Researcher: The target is the thioredoxin domain-containing protein from Polysphondylium violaceum.

Target sequence: MSIIEIKSASQFDEELSTNELVIIYYTAKWCRAIGPAVRVLGEDNPSVIFLKVDIDLVSDHPLVKSVTSLPHFVSRKNGVEIEEFTGASPDNLKKMIAELVK

Starting binder sequence: SEEESMQLQLNFMAADLQAMKEFVDKIDDADKFRRFIRVLKEQIEEDENTLKTRKFKNQAQKRMLEEILKEKKELLKYAKKRFKEKFQ

The two are predicted to dock like this:
């Protein structure tokens, strides 16, 4: 499974530290319709680990506190943030994945 | 605030639907297309269950879920039509 649902700040830190290619998918309980696209794109790119972060469940994490708009996507490579964007854009997500896996 | 965050999400919903339809148009593999439809159906079912069993803070939250659910159902209708056109 390439999508990990984050339920705590400590789990978030653990996954951020153990995975080379990460996309953080910040969302809330009322998920907008991009979920099926995330699933398909994640299955096509198994080297990328998607961390699904419900900002209400993990509200005490510093990275979550900085999120002001949803859905928000951040790519990280070896712990270094590469790109970010806001909005339910499968095209931007495809571009983010392509850049991340180069 | 929570209300401002919810209003921002509502403002994005129309753009979301169009972007998702464009994504659907680009799916060129029937198995991927079936997975997309299956996941979307699962999300609709989850939202329907949430709406049925709900503990909403206020009417705005309920209305937001209803609009998100409506958007997902419209996308499902579009996706089923496109699947039929492309693969049947």
């Amino acid at each position: 499974m390439s999508i990990i649902e984050i339920k705590s700040a400590s789990q978030f830190d653990e996954e951020l530290s153990t995975n080379e290619l990460v996309i953080i998918y910040y969302t809330a309980k009322w998920c907008r319709a991009i979920g099926p696209a995330v699933r398909v794109l994640g299955e096509d790119n198994p080297s990328v680990i998607f961390l699904k972060v419900d900002i209400d469940l993990v509200s005490d994490h510093p990275l979550v506190k900085s999120v002001t708009s949803l859905p928000h996507f951040v790519s990280r490579k070896n712990g270094v943030e590469i790109e970010e964007f806001t909005g339910a854009s499968p095209d931007n997500l495809k571009k983010m994945i392509a850049e991340l896996v180069k | 605030s929570e209300e401002e965050s919810m209003q921002l999400q509502l403002n994005f919903m129309a753009a979301d639907l169009q972007a998702m339809k464009e994504f659907v148009d680009k799916i060129d593999d029937a198995d991927k297309f079936r997975r997309f439809i299956r996941v979307l159906k699962e999300q609709i079912e989850e939202d329907e269950n949430t709406l049925k069993t709900r503990k909403f803070k206020n009417q705005a939250q309920k209305r937001m879920l209803e609009e998100i659910l409506k958007e997902k159902k419209e996308l499902l209708k579009y996706a089923k039509k496109r699947f039929k056109e492309k693969f049947q």

Modeller: All structures and outcomes here come from computation, not experiment.

Researcher: The first round is V39A. How is it predicted to bind compared with the starting design?

Modeller: More tightly, so it becomes the baseline. In binder helix 3, alanine rests against target Pro36 and Arg39, as valine did. Binder Glu42 gains a salt bridge to that arginine, perhaps because the smaller side chain allows a closer approach.

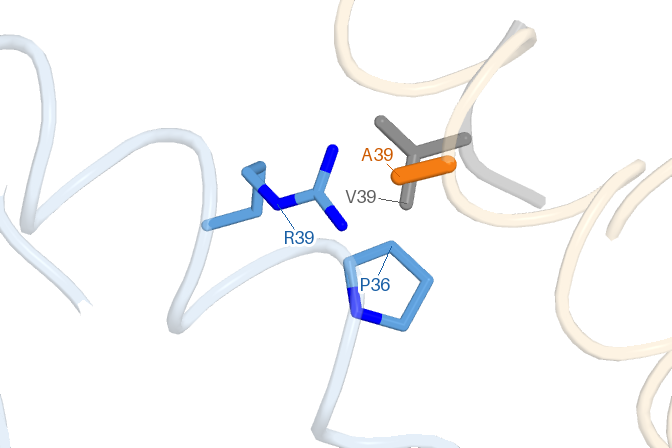
V39A beside target Pro36 and Arg39, with the old side chain gray, the new one orange and target residues blue. Only one of the repeated predictions is pictured each time, with dashes for its possible hydrogen bonds; a bond that most other predictions lack is treated as absent in the text.

Researcher: How would you classify D16N with F36Q?

Modeller: Strongly affinity-reducing in the prediction, with no reliable placement of the binder. In helix 2, binder Asp16 had a salt bridge to target Arg32, while Phe36 in helix 3 covered target Pro36, Ala37 and Val40. Losing either the charge or the hydrophobic cover could be responsible.

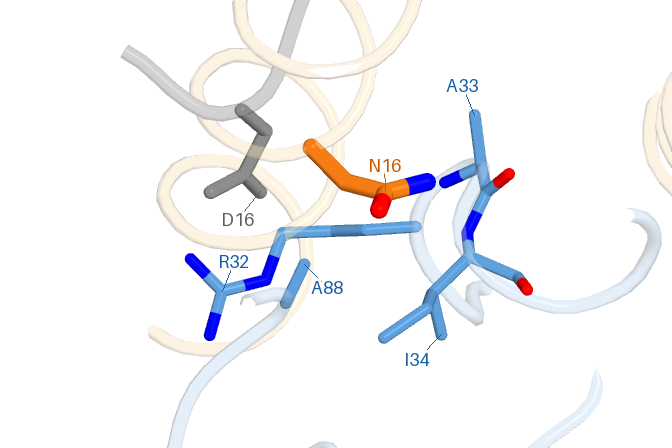
D16N laid onto the earlier pose, near target Arg32, Ala33, Ile34 and Ala88.

Researcher: Does M20Q with D47I make the binder stick better?

Modeller: No, predicted binding is far worse, and the pose is uncertain. Binder Met20, in helix 2, nestled among target Ala33, Ile34, Ala37 and Pro90, whereas Asp47 in helix 3 only grazed target Lys29. Polar glutamine probably suits that hydrophobic patch poorly, though neither substitution is tested alone.

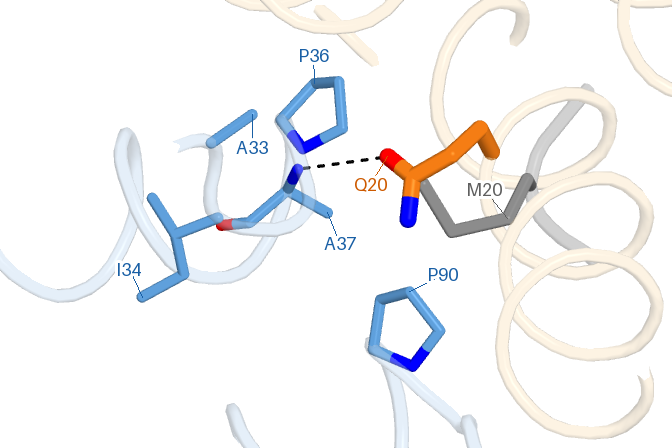
M20Q among target Ala33, Ile34, Pro36, Ala37 and Pro90.

Researcher: Does N11P cost us any binding?

Modeller: No, it gains predicted binding and joins the baseline. Neither residue at this binder loop position touches the target steadily. However, binder Glu2, Ser5 and Gln9 now reach target Trp30, Ile55 and Leu70, respectively. Proline restricts the backbone, which may help position helix 1.

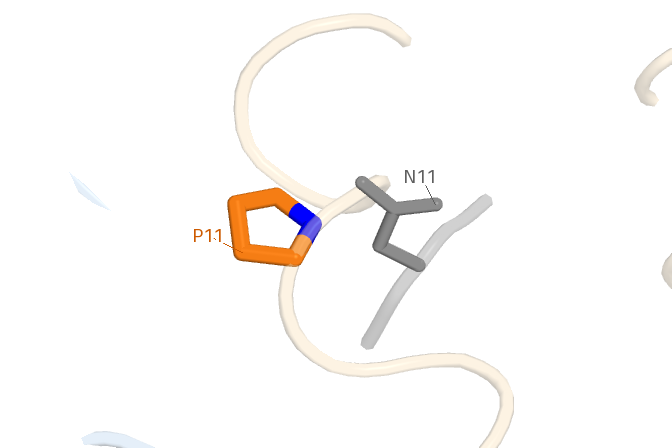
N11P, with the old binder laid onto the new pose.

Researcher: How does L8F with R54A compare in affinity?

Modeller: It is predicted to fall short of the baseline. Binder Leu8, in helix 1, lay against target Thr68 and Leu70, sharing a backbone hydrogen bond with the latter. The binder's loop residue Arg54 touched target Trp30. Neither replacement keeps a steady contact and the pose shifts, so either could contribute.

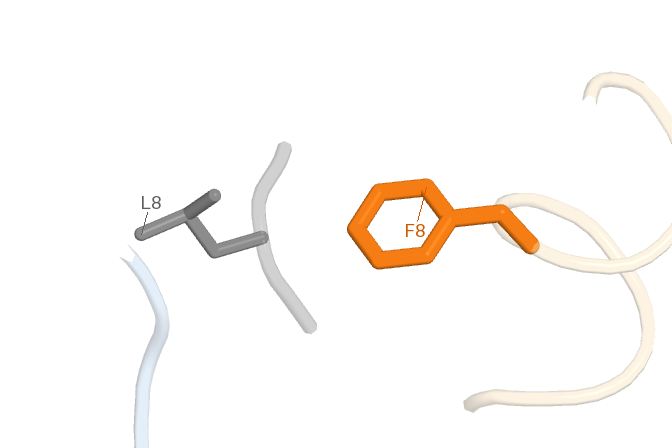
L8F, with the old binder superimposed on the new pose.

Researcher: Describe how L8V with A19L binds.

Modeller: About as tightly as the baseline, by prediction, so neither is kept. Binder Val8 loses leucine's contacts, and Glu2 and Ser5 lose contacts too. In helix 2, binder Leu19 brushes target Ala88 and Pro90, as alanine did, and also skims target Ser89.

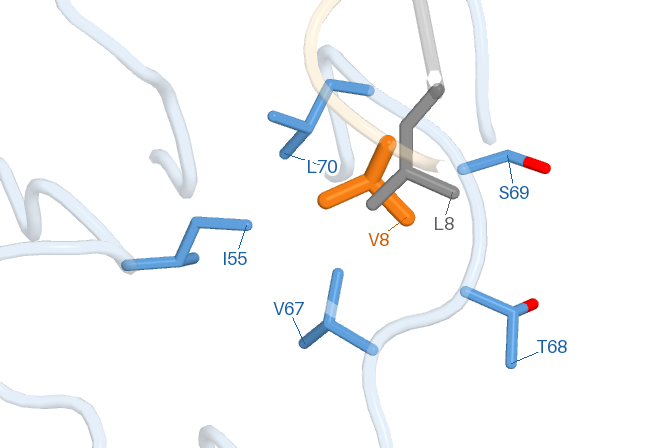
L8V near target Ile55, Thr68, Ser69 and Leu70.

Researcher: How would you classify L8V alone?

Modeller: Affinity-reducing, as modelled. The contacts with target Thr68 and Leu70 disappear again, possibly because shorter, beta-branched valine fits this helix poorly. The comparison suggests that A19L compensates in the previous round.

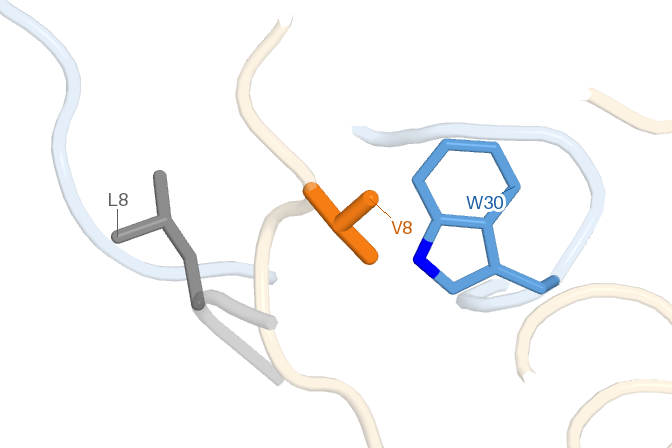
L8V and target Trp30, with the old binder laid onto the new pose.

Researcher: Does M6V with K26H improve binding?

Modeller: No, it makes predicted binding worse. In binder helix 1, Val6 loses methionine's contact with target Trp30. In helix 2, His26 trades lysine's salt bridge to target Asp91 for a glancing touch on target Lys94. Histidine is shorter and mostly uncharged, but either loss could explain the result.

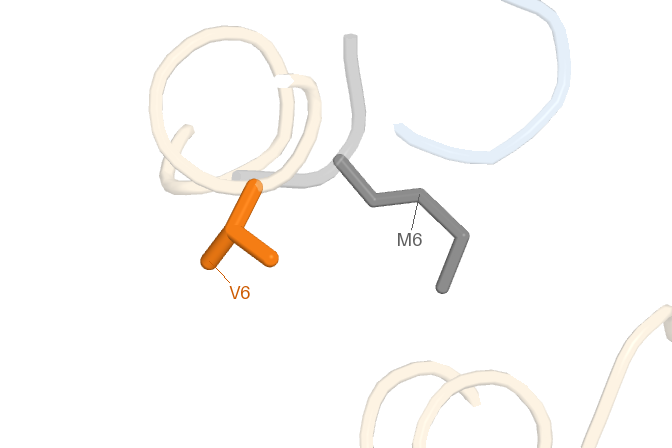
M6V, with the old binder overlaid on the new pose.

Researcher: Does Q7G cost us anything?

Modeller: Yes, some predicted binding is lost. Neither residue contacts the target steadily, yet the pose shifts, and binder Ser5, Leu8 and Gln9 lose contacts with target Ile55, Thr68 and Leu70, respectively. Flexible glycine may destabilize helix 1, where it sits.

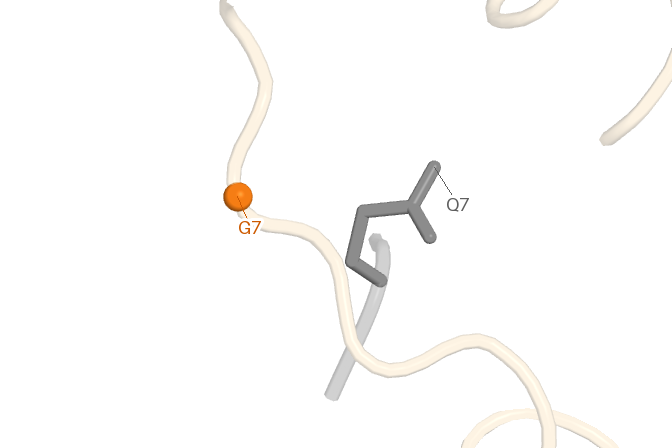
Q7G, with the old binder laid onto the new pose.

Researcher: How does S1D with L8I compare with the baseline?

Modeller: Its computed affinity falls short. At the binder's tip, Asp1 loses serine's faint contact with target Asp56, which might repel it. Binder Ile8 loses leucine's contacts, as phenylalanine and valine did. This pose seems to favor leucine's particular shape, although the two substitutions cannot be separated.

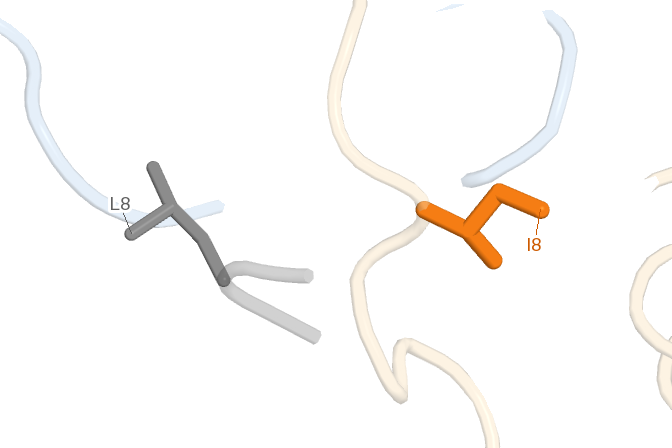
L8I, with the old binder superimposed on the new pose.

Researcher: Describe how E46R binds.

Modeller: Far more weakly than the baseline, in the prediction. Binder Glu46, in helix 3, had no steady partner, but arginine brings a positive charge close to target Arg32 and Arg39. Repulsion is the likely cause.

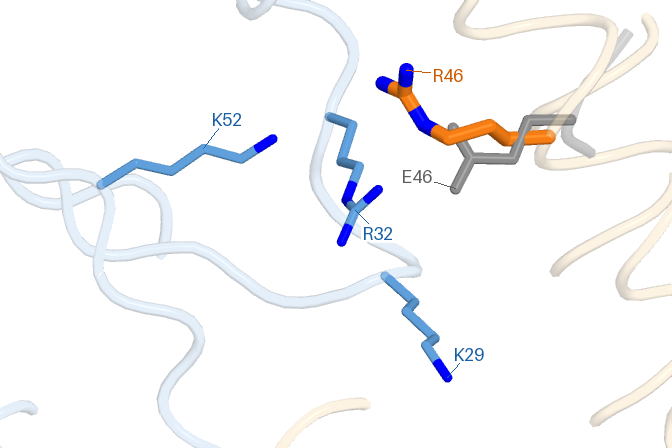
E46R with target Lys29, Arg32 and Lys52.

Researcher: How would you classify R35H with F36M?

Modeller: Strongly affinity-reducing by prediction, leaving no trustworthy pose. In helix 3, binder Arg35 formed salt bridges with target Glu43 and Asp44, and binder Phe36 covered target Pro36, Ala37 and Val40. Histidine largely lacks the charge and methionine lacks the ring. Both pairs replacing Phe36 fare badly, but neither isolates it.

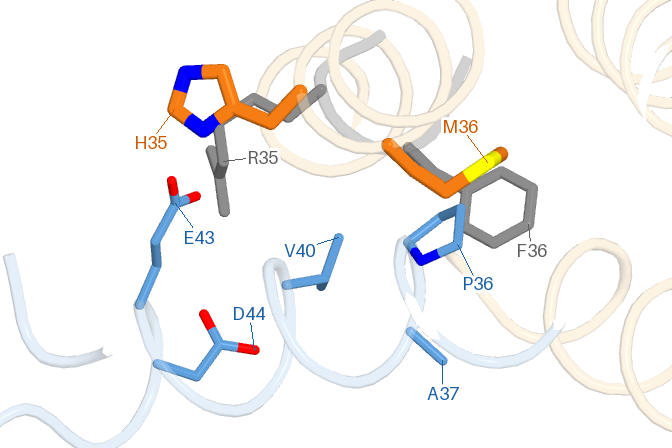
F36M and R35H near target Pro36, Ala37, Val40, Glu43 and Asp44.

Researcher: Does Q43S with R54Y make the binder stick better?

Modeller: Yes, predicted binding improves, and both enter the baseline. Binder Ser43, in helix 3, keeps glutamine's contact with target Pro36. In the binder loop, where arginine touched target Trp30, Tyr54 meets target Lys29 and hydrogen-bonds to target Asp56.

The pose shifts: binder Asp47 gains a salt bridge and Thr50 a hydrogen bond to target Arg32, while binder Ser5 and Leu8 lose contacts. The new polar interactions may outweigh those losses, but neither substitution can take sole credit.

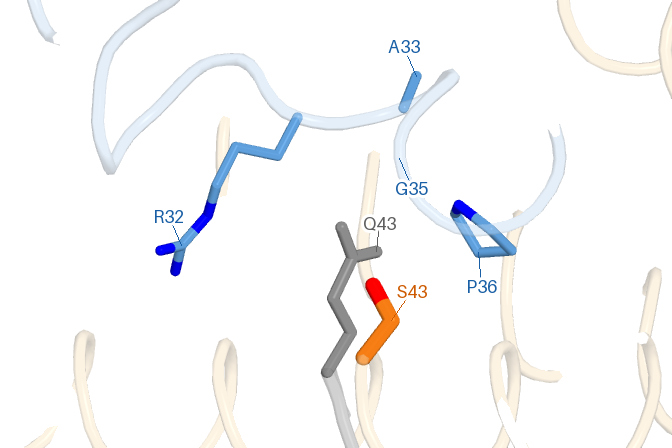
Q43S beside target Arg32, Ala33, Gly35 and Pro36.

Researcher: Does M6F with E46R cost us any binding?

Modeller: Yes, predicted binding drops. Position 6 in binder helix 1 now has no steady contact with either side chain. Binder Glu46, however, has a salt bridge to target Arg32 in this baseline. Arginine removes it and again approaches target Arg32 and Arg39, consistent with the repulsion inferred earlier. The pose also moves.

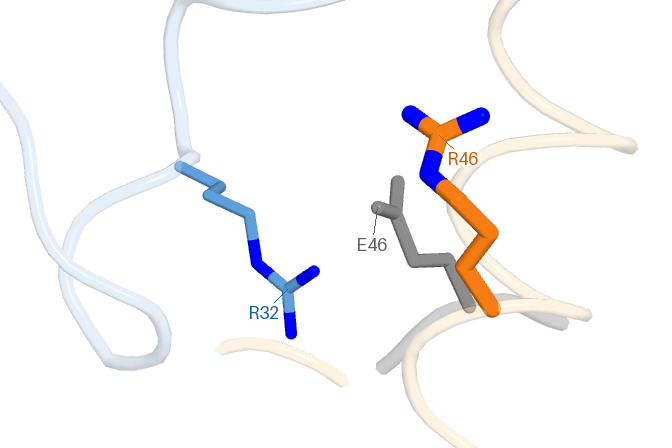
E46R beside target Arg32.

Researcher: How does L17H with A19L compare in affinity?

Modeller: It is predicted to outperform the baseline, and both helix 2 substitutions are kept. Binder position 17 has no steady contact before or after. The larger Leu19 settles against target Ser89, where alanine only grazed target Ala88 and Pro90. Its apparent compensation for L8V also points to Leu19, though His17 may contribute.

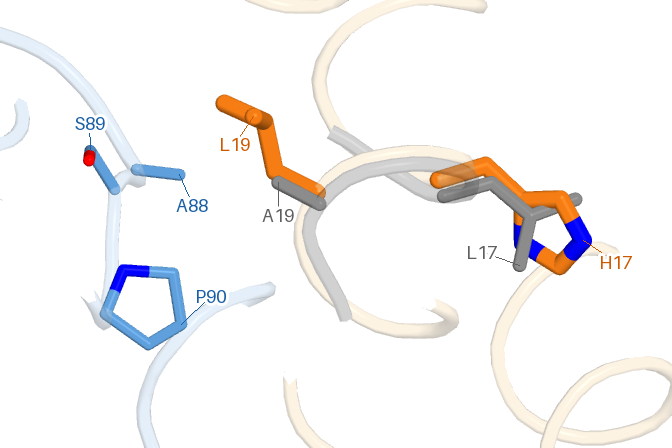
A19L and L17H with target Ala88, Ser89 and Pro90.

Researcher: Describe how M13A binds.

Modeller: It is expected to bind much as the baseline does, and is not kept. Neither methionine nor alanine at this binder loop position engages the target steadily, which may explain the indifference.

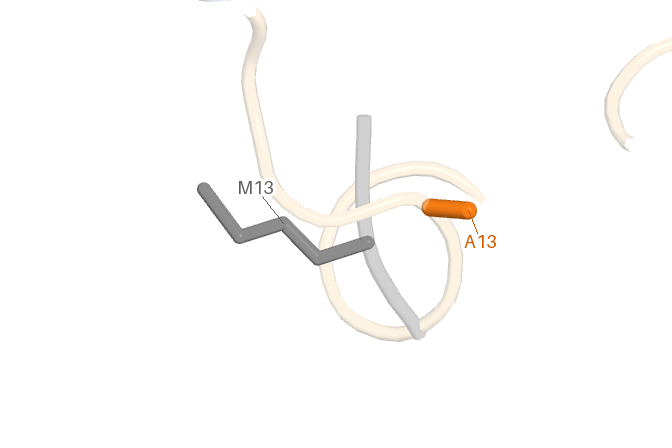
M13A in the binder.

Researcher: Which design is best overall?

Modeller: The one carrying N11P, L17H, A19L, V39A, Q43S and R54Y. It is predicted to bind far better than the start, with a confidently modelled interface.

Final binder sequence: SEEESMQLQLPFMAADHQLMKEFVDKIDDADKFRRFIRALKESIEEDENTLKTYKFKNQAQKRMLEEILKEKKELLKYAKKRFKEKFQ

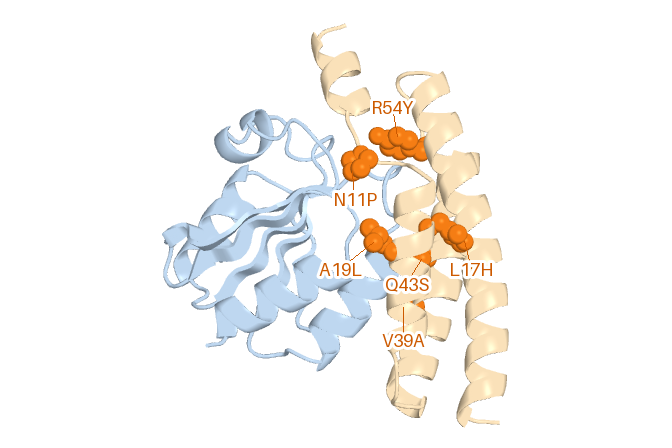
The final complex, with the target pale blue, the binder pale orange and side chains that differ from the start as orange spheres.

Researcher: What does this target want from a binder?

Modeller: The predictions favor a hydrophobic center, with binder Met20, Phe23 and Phe36 covering the target patch around Ile34, Pro36, Ala37, Val40 and Pro90, and binder Leu19 beside target Ser89. Small side chains fit at binder positions 39 and 43, facing target Pro36. In the binder's loops, they favor Pro11 and, alongside Ser43, Tyr54.

Around that center, they favor complementary charges: binder Glu42, Glu46 and Asp47 facing target Arg39 and Arg32, binder Lys32 and Arg35 facing target Glu43 and Asp44, and binder Lys26 facing target Asp91.

They argue against arginine at binder position 46 and, from paired substitutions only, against polar residues at 20 and 36 or losing the charges at 16, 26 and 35. Glycine at 7 and replacements for Leu8 are also disfavored, though that evidence comes from an earlier pose that relies more on helix 1.